Biochemist: The target is a REP-associated tyrosine transposase from the Terrabacteria group, possibly just one domain: MGRKRRNWQPGVAYHVTCRGNQRANLYKDDHDYEVFLQLLNLANEKYPYNLYAFCLMPNHYHLLLSTDDTPLSKVMARINKGFANFFNTRYGVSGHVFEKRFYSSPVTEGYGLAYVSRYIHHNPVTAHLTNDPADYAWSSYPQYLSAEERKRSTCPVKIARVLTAFTGKAAEKRQQYQRFVESTKFGG

The starting minibinder has 66 residues: DEVRRLKRILRRIMRFLKRLYKRFERRAARLSPGSAEGRRLRSRERRAMDLYVFAQSILQDIEDDQ

Backbone model:
Amino acid sequence: MGRKRRNWQPGVAYHVTCRGNQRANLYKDDHDYEVFLQLLNLANEKYPYNLYAFCLMPNHYHLLLSTDDTPLSKVMARINKGFANFFNTRYGVSGHVFEKRFYSSPVTEGYGLAYVSRYIHHNPVTAHLTNDPADYAWSSYPQYLSAEERKRSTCPVKIARVLTAFTGKAAEKRQQYQRFVESTKFGG
Amino acid sequence: DEVRRLKRILRRIMRFLKRLYKRFERRAARLSPGSAEGRRLRSRERRAMDLYVFAQSILQDIEDDQ
């Protein structure tokens, strides 16, 4: 236990989790989810980062992202401050919306990205919010299945880096990813 | 000066938008969720909130650069 944890390394992909303070819900209706996605996009315009996956759960969220120039903590602070200000104003409350610290973990290239993105995208099924991860509106999973969904999204993700774990043409990689995510082995 | 003035204008816009979406929210709460007027009011509430979030983001960009 002698070494300090590394902060942030440019270009490295991180799995980030943020939770509501005392496990409170972050999103009380569809508009709260939509605002959070809008804020992800606005933060990206100010502090560019690469977003590979997301899932917005009622009381927490997951991101898979990398940043080249801006420290990860600064990107996350921008996102969380923006949402907390909105939330407190909308609901007329004060205090901390999020737990004090976000959790982050570096993710290895190749299969690491595939496994973490699968975990993120399958989370709504594990939590019994849906039977099919493709039906969950507040994750990036539909964008992995359809170019049309990526084009329509206000918060588009970059899928290619995750799909390097699979082989073949783009459509074949997406099919392999879909089978990988929708395996019943995650059932509990 | 000019930055201070812009921040002040943005805060005024945000206060107006907050009052507006709260008004739509209160009016929509008195109507059937499925009614045409209720749906219009909720849509207007959402648009006012989206504009609020956009103005907030501009204000935050200014503050980040200071």

Where does it sit?

Structural biologist: Mainly with its second helix against a largely helical target surface. There, V35, L39, L42 and F86 form a hydrophobic patch, bordered by H31, E34, Q38, N85 and T89 and the basic K46, R78, K81 and R90. All the structures and outcomes we discuss are computed predictions, not measurements.

Biochemist: The first round swaps E45W and D61E into the binder. E45 grazes target R90; D61 rests against target K46 and salt-bridges R78. Would this variant outcompete the parent sequence, our best design so far?

Structural biologist: No, it would plausibly lose badly, and has no reliable pose. Tryptophan adds bulk and glutamate adds reach, but the contacts don't reveal which matters.

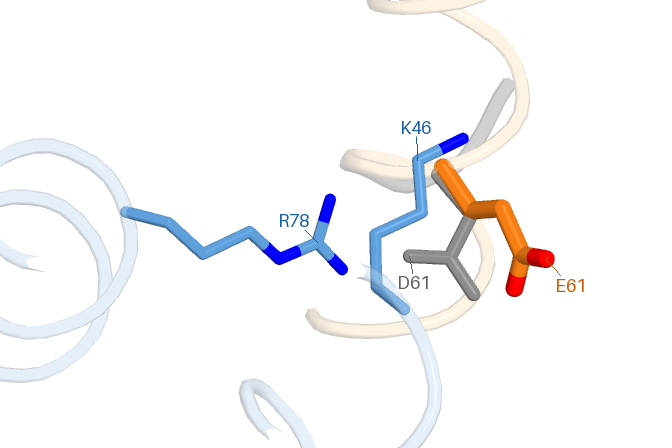
D61E beside target K46 and R78, with the old side chain gray, the new one orange and target residues blue. These views use one predicted model apiece and draw its polar contacts as dashes; some don't hold up in repeat predictions, and the text doesn't count them.

Biochemist: Next are K18Q and V53A. K18, on the first helix, touches target T89; V53 nestles among target V35, Q38, L39 and F86. Does binding survive intact?

Structural biologist: No, predicted binding weakens sharply, with no convincing placement. Alanine probably underfills the hydrophobic patch, though K18Q may contribute.

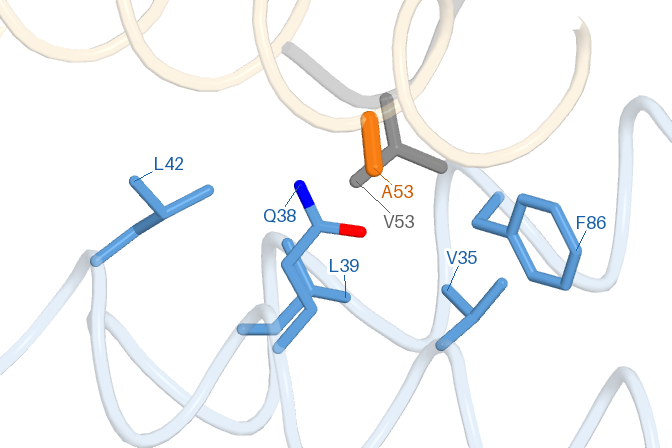
V53A among target V35, Q38, L39, L42 and F86.

Biochemist: Consider D61T with D64N. Both aspartates salt-bridge target R78, and D64 hydrogen-bonds to target Y47. Might this make a weaker binder?

Structural biologist: Yes, much weaker in the model. T61 keeps target K46 and hydrogen-bonds to R78, but N64 only brushes Y47 and R78. Removing both charges beside that arginine may be too much.

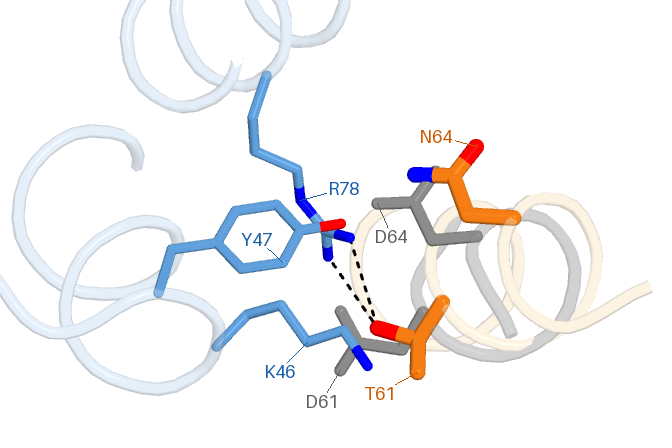
D61T and D64N near target K46, Y47 and R78.

Biochemist: F54 leans on target L42. With F54M, would the complex be more or less stable?

Structural biologist: About equally stable, by prediction, so we keep the parent sequence. Methionine only skims target Q38 and L42, suggesting the ring contributes little.

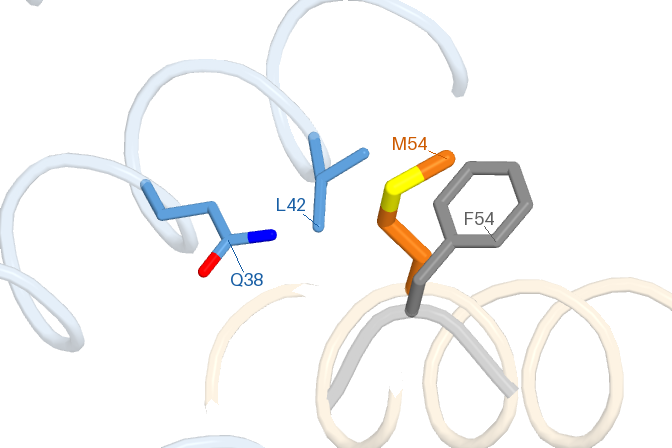
F54M beside target Q38 and L42.

Biochemist: D64L replaces the carboxylate holding target Y47 and R78. Would it outcompete the parent sequence?

Structural biologist: No, it is expected to lose heavily, and no dependable pose emerges. Leucine can form neither the hydrogen bond nor the salt bridge, which probably anchor this end of the helix.

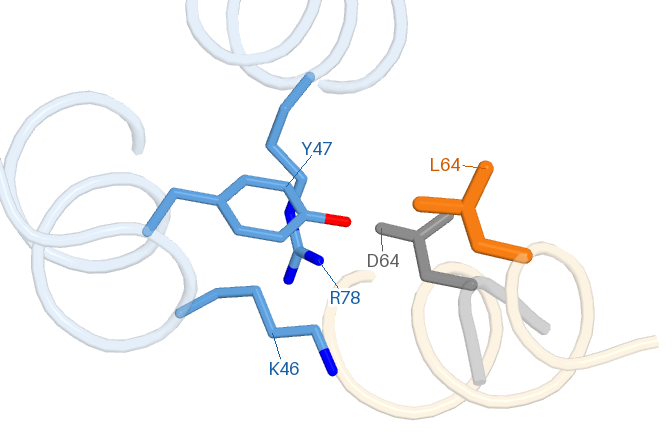
D64L near target K46, Y47 and R78.

Biochemist: Q60 lies against target R78. Does binding survive Q60F?

Structural biologist: Yes, and predicted binding improves, so Q60F joins the parent sequence. The ring covers target K81 and N85, while binder Q56 gains a hydrogen bond to N85. Lysine's long hydrocarbon stem likely makes a good surface for a ring.

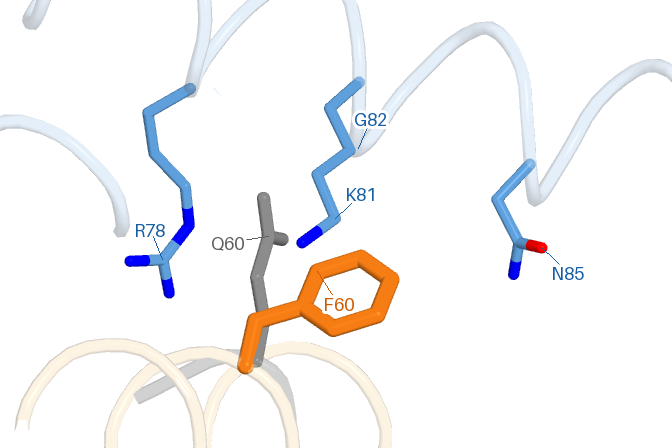
Q60F with target R78, K81, G82 and N85.

Biochemist: Now R42V and Q56K. Binder R42 salt-bridges target D29 but sits near positively charged R90. Q56 hydrogen-bonds to target N85 and the G82 backbone. Is this a weaker binder?

Structural biologist: Yes, far weaker computationally, without a trustworthy pose. Valine forfeits a salt bridge, and lysine may fit glutamine's polar niche poorly. Either could be responsible.

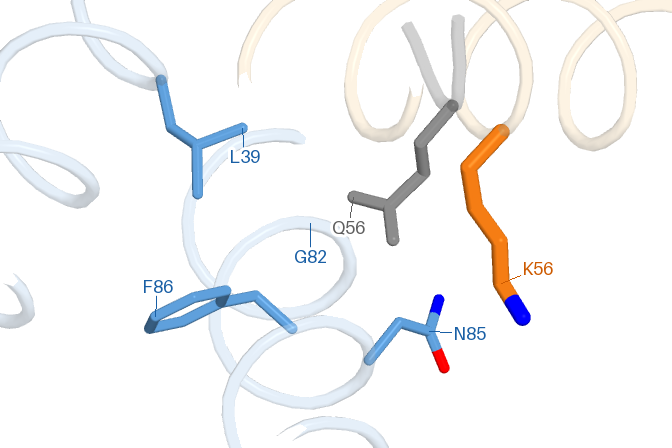
Q56K near target L39, G82, N85 and F86.

Biochemist: Binder R46 touches target H31 and salt-bridges E34. How would R46K affect stability?

Structural biologist: The modelled complex is about equally stable, and the swap isn't kept. Lysine touches both residues without the salt bridge, so that bridge seems dispensable.

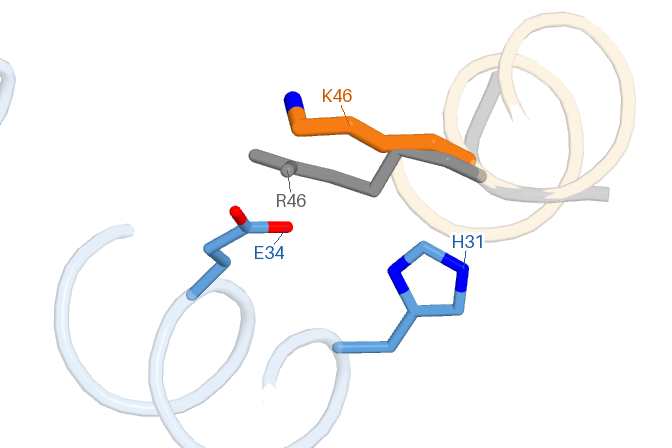
R46K beside target H31 and E34.

Biochemist: Take D50V with Q56F. D50 has a backbone hydrogen bond with target Q38, and Q56 holds target G82 and N85. Would this beat the parent sequence?

Structural biologist: No, it would plausibly lose by far; its placement is unresolved. Phenylalanine cannot reproduce glutamine's hydrogen bonds. Both Q56 replacements fare poorly, though neither comes alone.

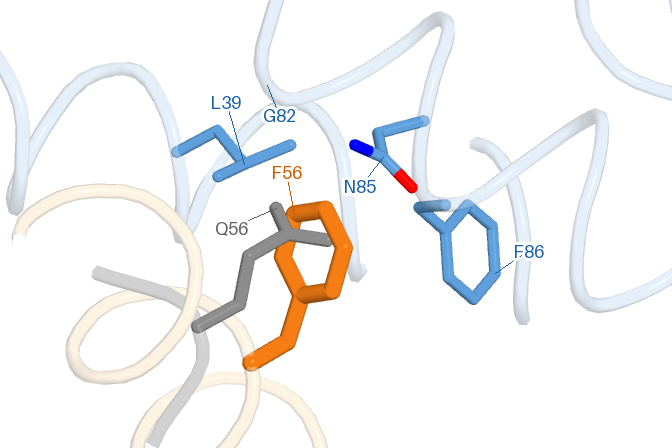
Q56F near target L39, G82, N85 and F86.

Biochemist: What about Y21D and M49E? Y21 rests on target R90, and M49 on target H31, F86 and R90. Does binding stay intact?

Structural biologist: No, predicted binding drops steeply, with no credible pose. Acids might seem suited to R90, but these swaps remove packing surface and probably push a charge against F86.

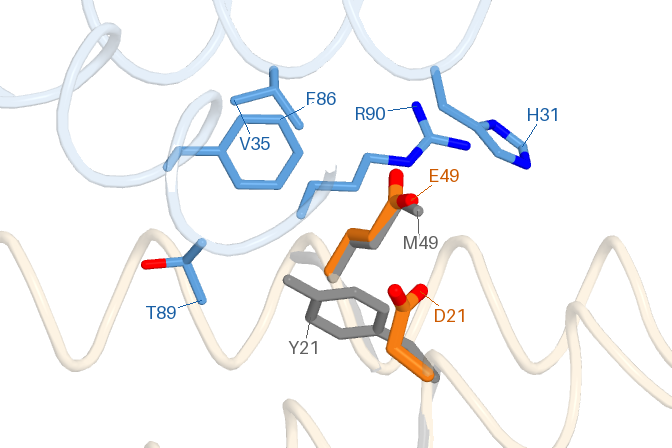
M49E and Y21D, overlaid on the earlier pose, with target H31, V35, F86, T89 and R90.

Biochemist: This round pairs Y52W with D64N. Y52 contacts target F86 and hydrogen-bonds to T89; D64 holds target Y47 and R78. Might the pair weaken binding?

Structural biologist: Yes, the prediction is weaker. W52 still touches both partners, minus the hydrogen bond, while N64 loses R78 and hardly reaches Y47. Given D64L, I suspect the missing carboxylate.

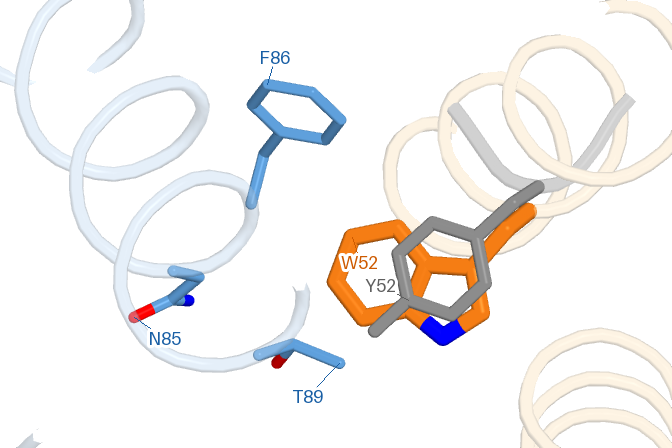
Y52W beside target N85, F86 and T89.

Biochemist: Suppose Y52W comes with F54T instead, replacing the ring on target L42. More or less stable?

Structural biologist: More stable in the model, so both enter the parent sequence. W52 spans target N85, F86 and T89, and T54 hydrogen-bonds to target Q38. Binder F60 shifts from N85 toward R78, and V53 loses F86. Broader packing and the new bond could both help; neither swap is isolated.

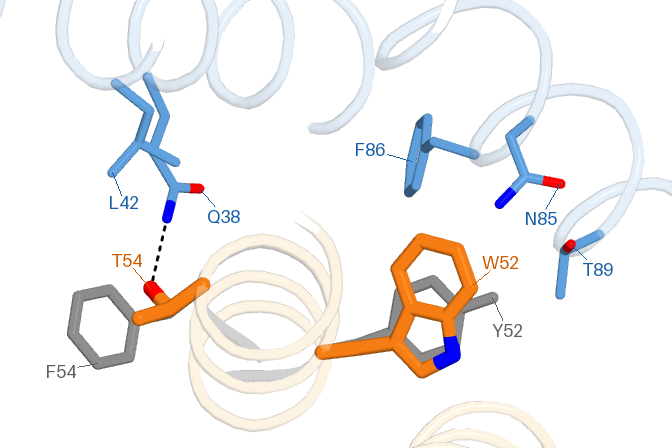
Y52W and F54T with target Q38, L42, N85, F86 and T89.

Biochemist: W52Q replaces that tryptophan, and S57E changes a serine that touches target L42 and hydrogen-bonds to R78. Would the pair outcompete the parent sequence?

Structural biologist: No, a heavy loss is predicted, with no settled pose. Glutamine gives up aromatic surface, and glutamate may crowd L42 despite the nearby arginine.

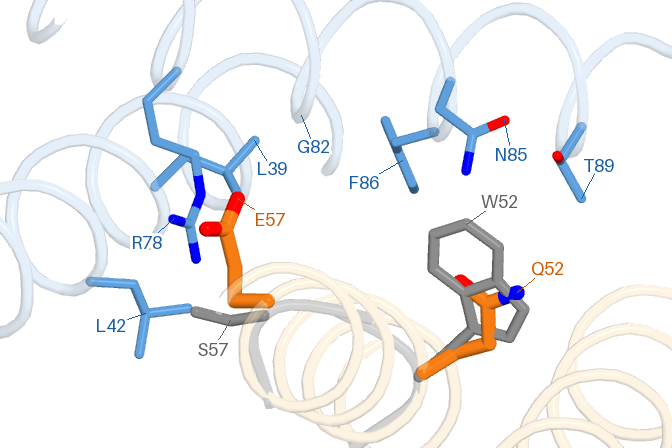
S57E and W52Q, overlaid on the earlier pose, with target L42, R78, N85, F86 and T89.

Biochemist: Next, R4E and D64E. R4 has no lasting target contact; D64 holds target Y47 and R78. Does binding survive?

Structural biologist: Yes, predicted binding is intact but no better, so neither stays. E4 remains unengaged. E64 keeps both partners and adds a salt bridge to target K81.

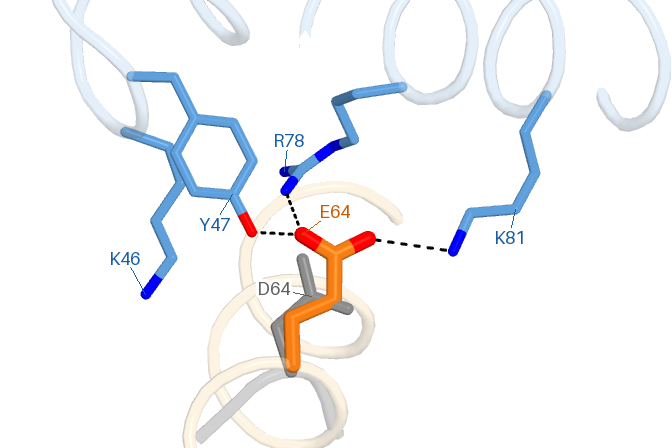
D64E with target K46, Y47, R78 and K81.

Biochemist: And does D64E alone, at that same spot, make a weaker binder?

Structural biologist: Not weaker, just equivalent in the model, so D64 remains. Glutamate again engages target Y47, R78 and K81, while binder Y21 loses target R90. The carboxylate seems to matter more than its reach.

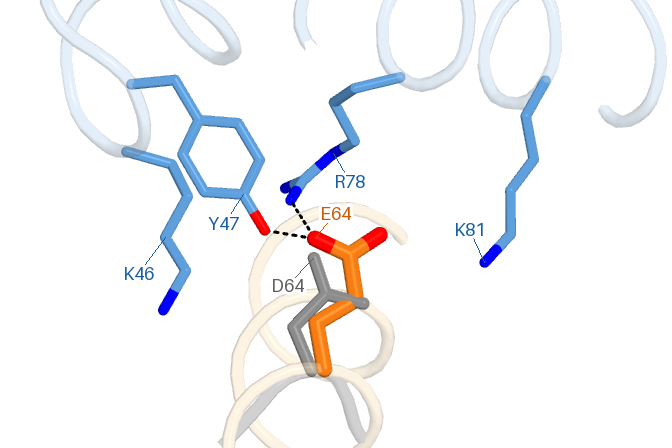
D64E on its own, near target K46, Y47, R78 and K81.

Biochemist: Binder E25 salt-bridges target R90, and binder R46 does likewise with target E34. With E25D and R46D, is the complex more or less stable?

Structural biologist: Much less stable, by prediction. D25 loses steady contact, probably being too short. D46 keeps target H31 but puts a negative charge beside E34. Since lysine manages without that bridge, repulsion is the likelier problem there.

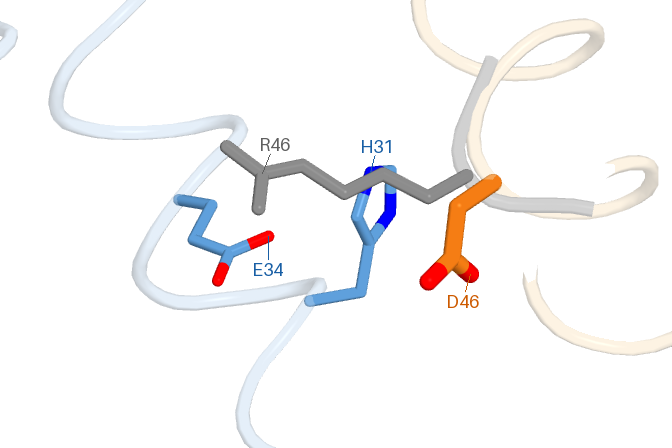
R46D beside target H31 and E34.

Biochemist: Now D50S and D61N. D50 touches target Q38 and shares a backbone hydrogen bond with it; D61 touches target K46 and salt-bridges R78. Would this outcompete the parent sequence?

Structural biologist: Yes, plausibly it would, and both are kept. S50 adds a hydrogen bond to Q38; N61 retains K46 and hydrogen-bonds to R78. Binder E45 gains a hydrogen bond to target H31, while R46 loses its salt bridge. The credit can't be divided, but a neutral 61 seems acceptable with D64 present.

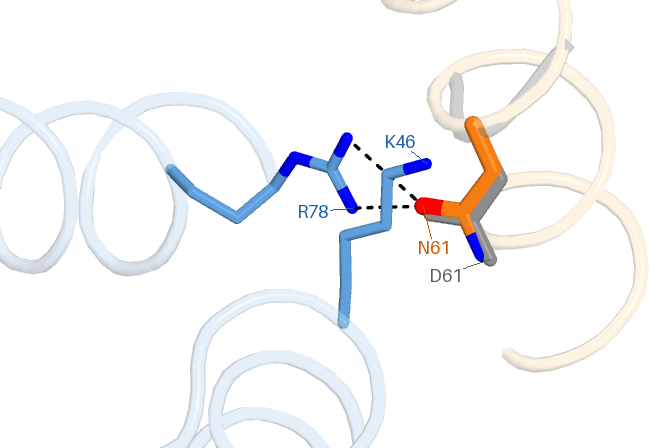
D61N beside target K46 and R78.

Biochemist: Which design is best overall?

Structural biologist: That one, carrying D50S, Y52W, F54T, Q60F and D61N. Its predicted binding is far better than the starting design's, with a confidently modelled interface: DEVRRLKRILRRIMRFLKRLYKRFERRAARLSPGSAEGRRLRSRERRAMSLWVTAQSILFNIEDDQ

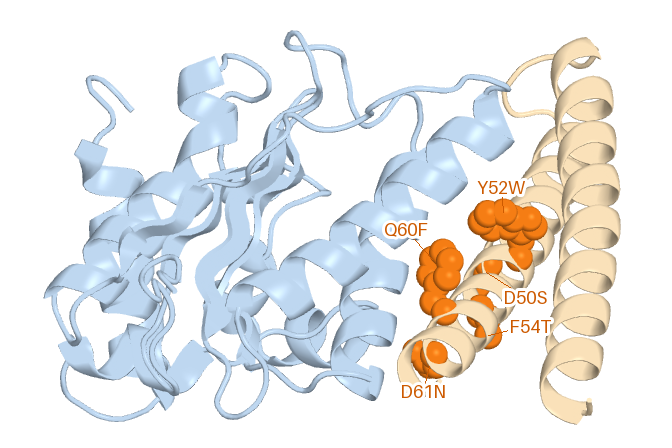
The final complex, with the target pale blue, the binder pale orange and changed side chains as orange spheres.

Biochemist: So what does this target want from a binder?

Structural biologist: The predictions favor a helix with a nonpolar center: M49 against target H31, F86 and R90, V53 against V35 and L39, and W52 across N85, F86 and T89. A ring at binder 60, over target R78 and K81, is the one gain traced to a single swap. Binder 64 needs a carboxylate, aspartate or glutamate, for target Y47 and R78.

Around these, the models favor neutral polar side chains: S50 and T54 for target Q38, Q56 for G82 and N85, small S57 by L42, and N61 for R78. Binder Y21 and E25 meet target R90, and binder 46 accepts arginine or lysine.

Avoid neutralizing 64. On the less certain evidence of paired swaps, also avoid shrinking 53, losing the ring at 52, replacing Q56, shortening E25, or putting acids at 21, 46, 49 or 57. Even on this basic surface, negative charge appears useful only where it fits.